The starting design is an 85-residue minibinder that lays its first two helices against an N-acetylmuramoyl-L-alanine amidase from Alphaproteobacteria, or possibly one domain of that enzyme. All structures and binding outcomes here are computed, and none is measured.

Target: MQFNTSYASSNYNDRPCDITHIVLHYTDLPTAADSIAILCDVKRQVSAHYLIDYDGSIYNLVPDEKRAWHAGVSTWQGRDNVNDYSIGIEIQNKGTLVTPVEPYAIEQMNALVKLLKYLTMLHNIQPHNIIGHSDVAPGRKIDPGEHFDWHWLKEKGFGKCLI

Starting design: GRIKKMKKEIKVLRKRLERIKKAKKKGDEKTFNDLMWPVLNFLEVFKEEEIEEVEEVEATPEELKEFEEMEKLYEEALEIKKEGR

Predicted complex (target, then binder):
Amino acid sequence: MQFNTSYASSNYNDRPCDITHIVLHYTDLPTAADSIAILCDVKRQVSAHYLIDYDGSIYNLVPDEKRAWHAGVSTWQGRDNVNDYSIGIEIQNKGTLVTPVEPYAIEQMNALVKLLKYLTMLHNIQPHNIIGHSDVAPGRKIDPGEHFDWHWLKEKGFGKCLI
Amino acid sequence: GRIKKMKKEIKVLRKRLERIKKAKKKGDEKTFNDLMWPVLNFLEVFKEEEIEEVEEVEATPEELKEFEEMEKLYEEALEIKKEGR
Repeated sequence: MQFNTSYASSNYNDRPCDITHIVLHYTDLPTAADSIAILCDVKRQVSAHYLIDYDGSIYNLVPDEKRAWHAGVSTWQGRDNVNDYSIGIEIQNKGTLVTPVEPYAIEQMNALVKLLKYLTMLHNIQPHNIIGHSDVAPGRKIDPGEHFDWHWLKEKGFGKCLI
Repeated sequence: GRIKKMKKEIKVLRKRLERIKKAKKKGDEKTFNDLMWPVLNFLEVFKEEEIEEVEEVEATPEELKEFEEMEKLYEEALEIKKEGR
């Protein structure tokens, strides 16, 4: 599977454990260029492994085996520090910047399914262990938002709604 | 790079196919199905992308060798499924 690797973030450290989860985000920014600039800015201290642009193009910003800084203060099913054991995927979307919310493009959703097929096989990630930032940081984060179609993703064989 | 990434993917697929073969030999249908479906999904994505790259005439000789190995794994996976239920 081919990714755009023209941009690399240095905002990462070593993982203390195996990869078992994927966390979905929206960027809450106008463009992929804005998002990449922030995710690769040393001063911002945030990153993600992947970004999916509006057209479905996939950027790989951090190597999978490295711990990206995407989840912040987080807990999932009694386990803290979700960055330790997860891959972060940012989906380019204006999020809260616009009203009404801008839906995710079908090209983005199709690219996400291709990326999930790749990552779940490569890392032996259970399909139901694909979750939202809002799930691991409830009350603090709302992405990927109510406009993210978890039921559509379930029909493709992935996501928290499988269980 | 790209070649290193493809070699890693091939190693993972080889290991997974060996587990699938063992599950089939033991009659472990749950393990067989749980492992087979993700392998076929991954290889379907690979097959789609390989066709695009070959049509663009961008693949290096080394990349073509790795594509050939991946196609061999795809055919092996299909043969294993065909012999299953």

On the binder's first helix, V12 and L13 rest against the target's M121, with V12 also reaching L122. E9 hydrogen-bonds to the target's Y118, and R16 to its M121 backbone. On the second helix, P38 meets the target's M121, F42 its Y118 and M121, N41 its K117, and V45 its M1, K114 and K117, while E48 forms a salt bridge with K114. The binder's R2, K5 and E49 engage the target's N-terminus. Each trial is compared with the reference, the best design so far, which begins as this one.

Trial 1 changes F42->M, and computed binding goes down. The phenylalanine lies against the target's Y118 and M121, whereas the methionine variant cannot be placed with confidence. Methionine is hydrophobic too, so the missing feature is probably the flat, rigid ring.

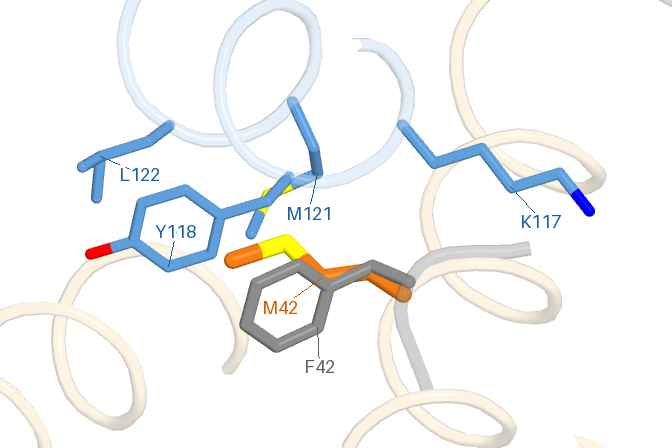
F42->M, laid onto the earlier design's pose, near the target's K117, Y118, M121 and L122, with the old side chain gray, the new one orange and target residues blue. Dashes in these pictures mark polar contacts in a single prediction; some don't hold up in repeat predictions, and the text doesn't count them.

In trial 2, N41->A underperforms in silico. The asparagine leans on the target's K117, and with alanine there is no reliable pose. A methyl group may be too short to meet that lysine.

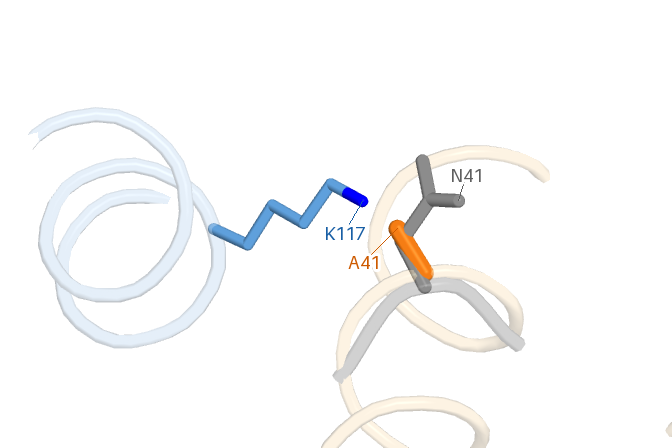
N41->A beside the target's K117.

Trial 3, V12->A, ranks lower. Valine's branched side chain fits against the target's M121 and L122. Trimming it likely leaves these nonpolar residues less well covered, though the variant's placement is too uncertain to show this.

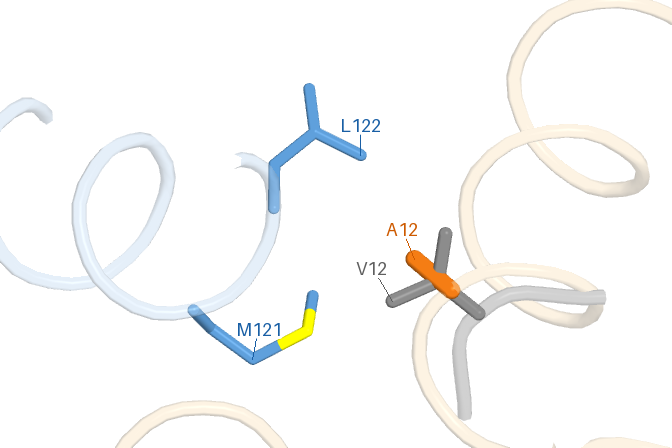
V12->A with the target's M121 and L122.

With E44->Q, trial 4 is expected to be a weaker binder. The glutamate only grazes the target's K117, yet its neutral counterpart yields no dependable pose. Charge attraction works without close contact, so the negative charge may be what matters.

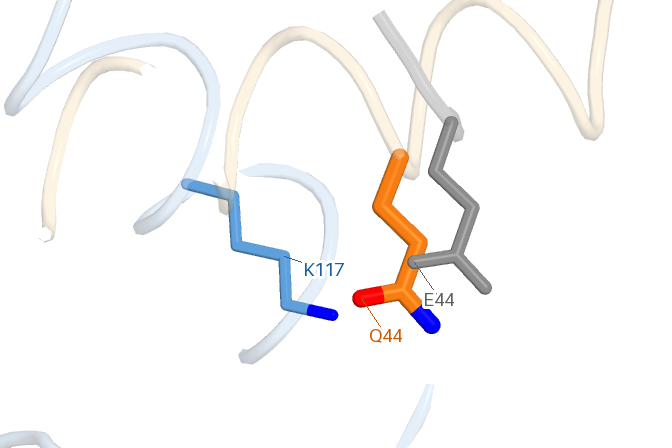
E44->Q near the target's K117.

Trial 5 combines R16->H and N33->D, and computed binding goes up sharply. H16 keeps the hydrogen bond to the target's M121 backbone and also settles against that residue, as a compact ring can. Position 33 has no lasting contact with the target before or after. Elsewhere, the binder's W37 now lies against the target's P127, G157 and F158, while E9 loses its hydrogen bond to the target's Y118. The broader packing could explain the gain, but neither change is tested alone. Both carry forward in the new reference.

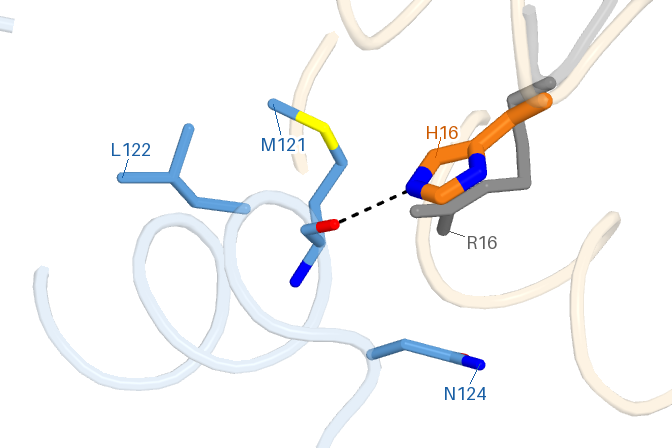
R16->H with the target's M121, L122 and N124.

Trial 6 makes E48->Q and ranks far lower. In this reference E48 only brushes the target's K114, and glutamine makes no persistent contact. So light a touch hardly explains so large a drop, although lost attraction to the lysine may contribute.

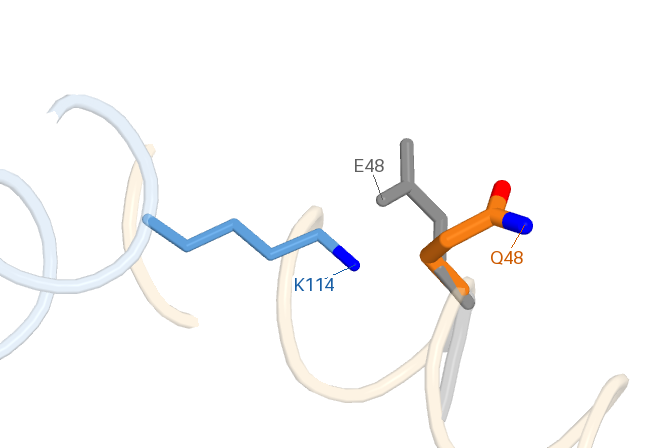
E48->Q near the target's K114.

Trial 7 pairs D34->G with E48->M and underperforms heavily in silico. D34 skims the target's N124 and Q126, and E48 its K114, while the variant has no trustworthy pose. Glycine tends to loosen a helix, and methionine again removes the charge at 48. Either could be responsible.

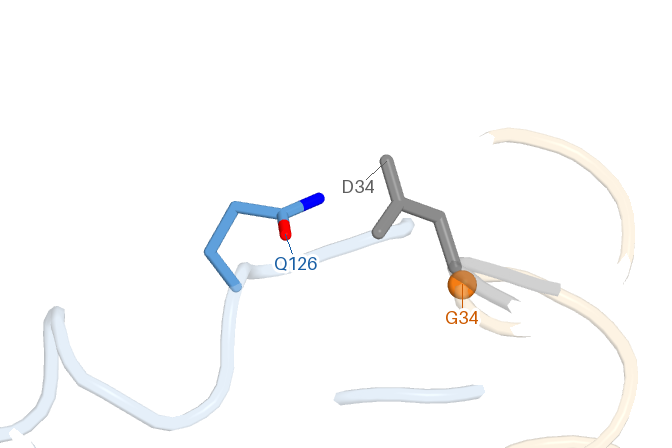
D34->G near the target's Q126.

For L35->I in trial 8, computed binding falls. Leucine just reaches the target's N124, and isoleucine loses that marginal contact. Branching close to the backbone may suit the helix less well, but the contacts say little.

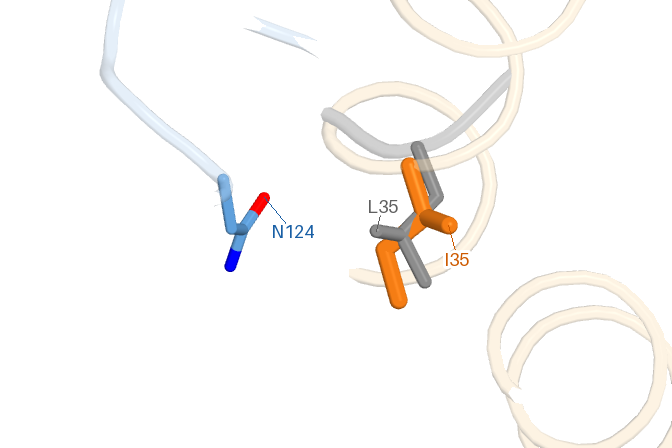
L35->I beside the target's N124.

Trial 9, V45->A, is expected to be a much weaker binder. Valine sits against the target's K117, and the alanine variant finds no convincing placement. Lysine has a long hydrocarbon stem beneath its charge, which valine can presumably cover and alanine cannot.

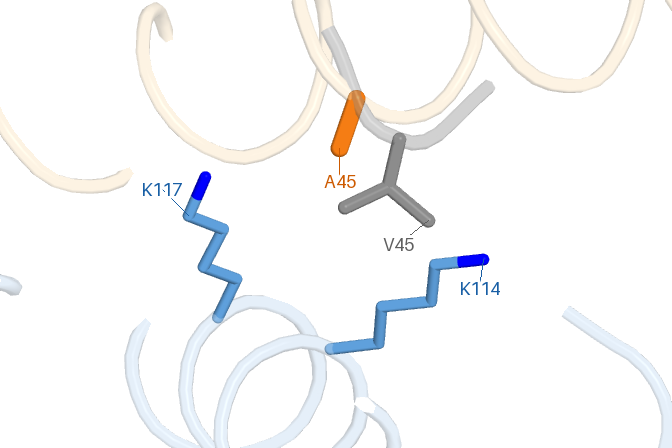
V45->A with the target's K114 and K117.

In trial 10, W37->F ranks lower. Tryptophan spans the target's loop residues P127, G157 and F158, whereas phenylalanine only grazes P127 and G157. In this reference, the smaller ring seems to fall short of the patch.

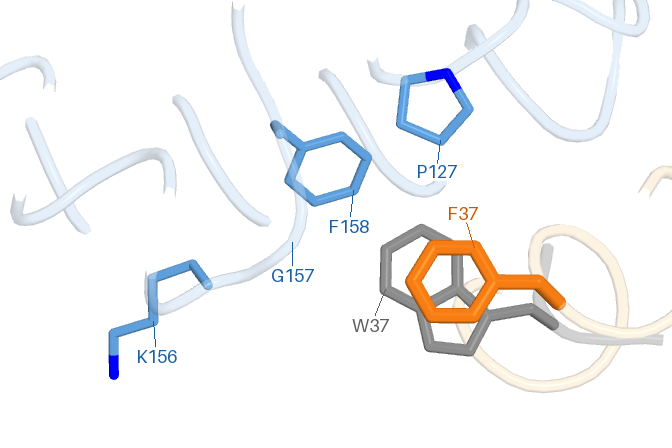
W37->F among the target's P127, K156, G157 and F158.

Trial 11 introduces E49->Q, which underperforms in silico. Both side chains lightly touch the target's M1 and Q2, so the contacts do not explain the result. Lost attraction to the positively charged amino terminus is one possibility.

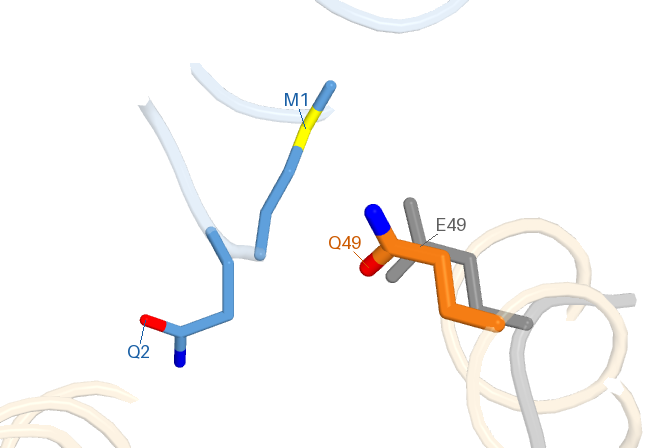
E49->Q next to the target's M1 and Q2.

Trial 12 changes P38->L and ranks far higher. Proline meets the target's M121, while leucine rests on T120. The binder's K5 also gains packing against the target's Y118, and H16 against its N124. Leucine offers a longer nonpolar side chain and restores the backbone amide hydrogen that proline lacks, so a better fit and a more regular helix may both help. This design becomes the reference.

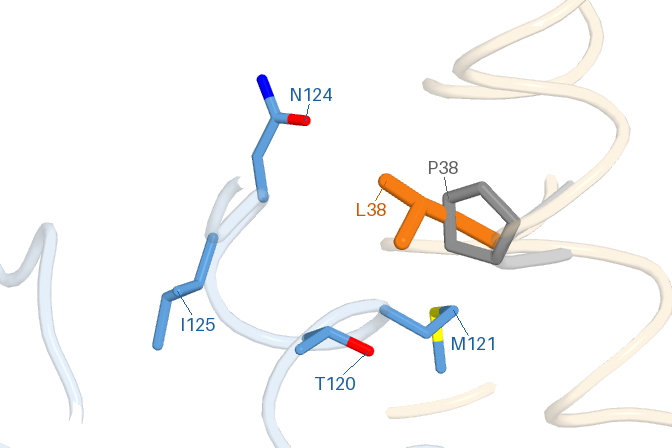
P38->L with the target's T120, M121, N124 and I125.

Trial 13 returns to W37->F, now alongside L38, and outperforms the reference in silico. This time phenylalanine keeps tryptophan's packing against the target's P127, G157 and F158. The binder's E9 regains its hydrogen bond to the target's Y118, and L38 adds contact with its M121. The only difference from trial 10 is position 38, which suggests that leucine seats the helix so that the smaller ring can reach. F37 joins the reference.

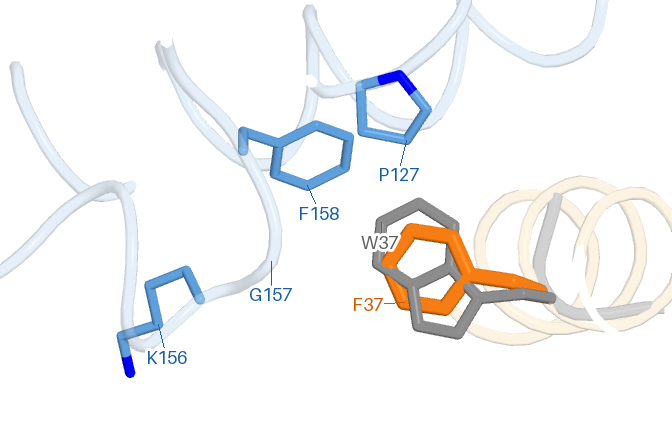
W37->F with the target's P127, K156, G157 and F158.

With F42->L in trial 14, computed binding drops steeply. The ring that lies against the target's Y118 and M121 is gone, and the pose becomes uncertain. As with methionine, nonpolar character alone appears insufficient.

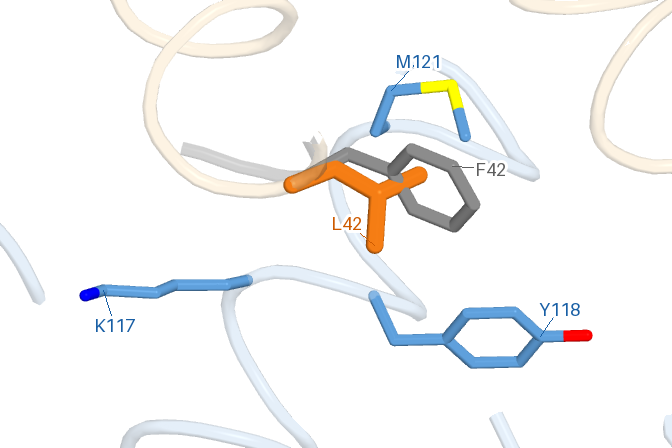
F42->L with the target's K117, Y118 and M121.

Trial 15 joins F42->Q with E44->P and is expected to be a far weaker binder. In the reference, F42 covers the target's Y118 and M121, and E44 forms a salt bridge with its K117. The variant cannot be reliably positioned. Glutamine brings a polar group to a greasy surface, while proline removes a charge and can kink the helix, but their effects cannot be separated.

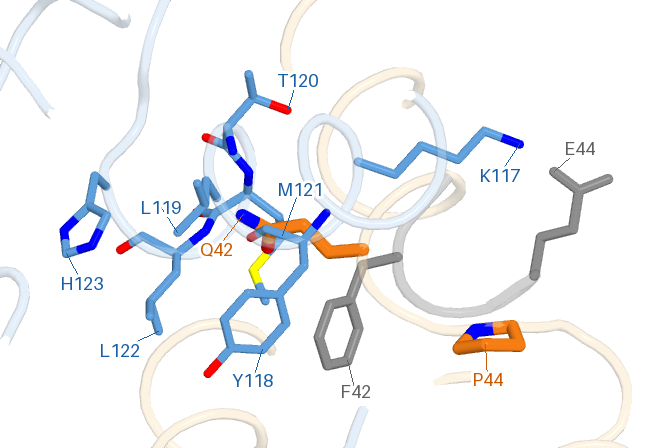
F42->Q and E44->P, laid onto the earlier design's pose, with the target's K117 through H123.

The best design overall comes from trial 13 and carries R16->H, N33->D, W37->F and P38->L. It ranks far higher than the start, and its interface is predicted with confidence.

Final design: GRIKKMKKEIKVLRKHLERIKKAKKKGDEKTFDDLMFLVLNFLEVFKEEEIEEVEEVEATPEELKEFEEMEKLYEEALEIKKEGR

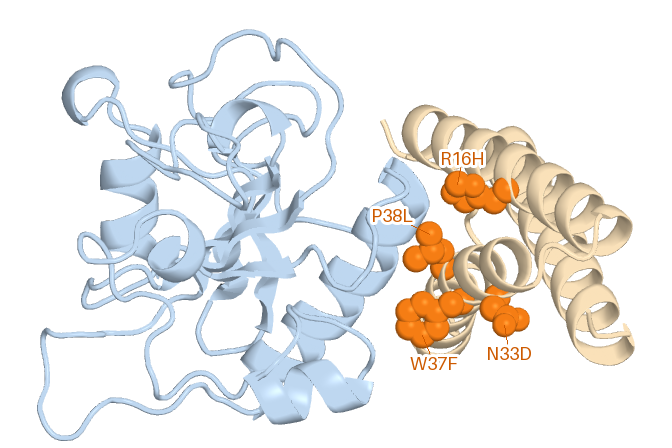
The final complex, with the target pale blue, the binder pale orange and the side chains that differ from the start as orange spheres.

The predictions favor a binder that covers the target's Y118, M121 and L122 with well-fitted nonpolar side chains: phenylalanine at 42 and valine at 12, supported by the untested L13. Leucine at 38 extends this surface over the target's T120 and P127. An aromatic ring at 37 meets the target's P127, G157 and F158, with phenylalanine preferred to tryptophan only once L38 is present. The binder's H16, supported only in combination with D33, adds packing and a backbone hydrogen bond at the target's M121, while K5 and E9 engage the target's Y118.

Toward the target's K114, K117 and N-terminus, the predictions favor keeping N41 and V45 for packing, and glutamates at 44, 48 and 49, even where their contacts look faint. They disfavor neutralizing those charges, shrinking 12, 41 or 45 to alanine, swapping L35 for isoleucine, keeping proline at 38, and giving up the ring at 42.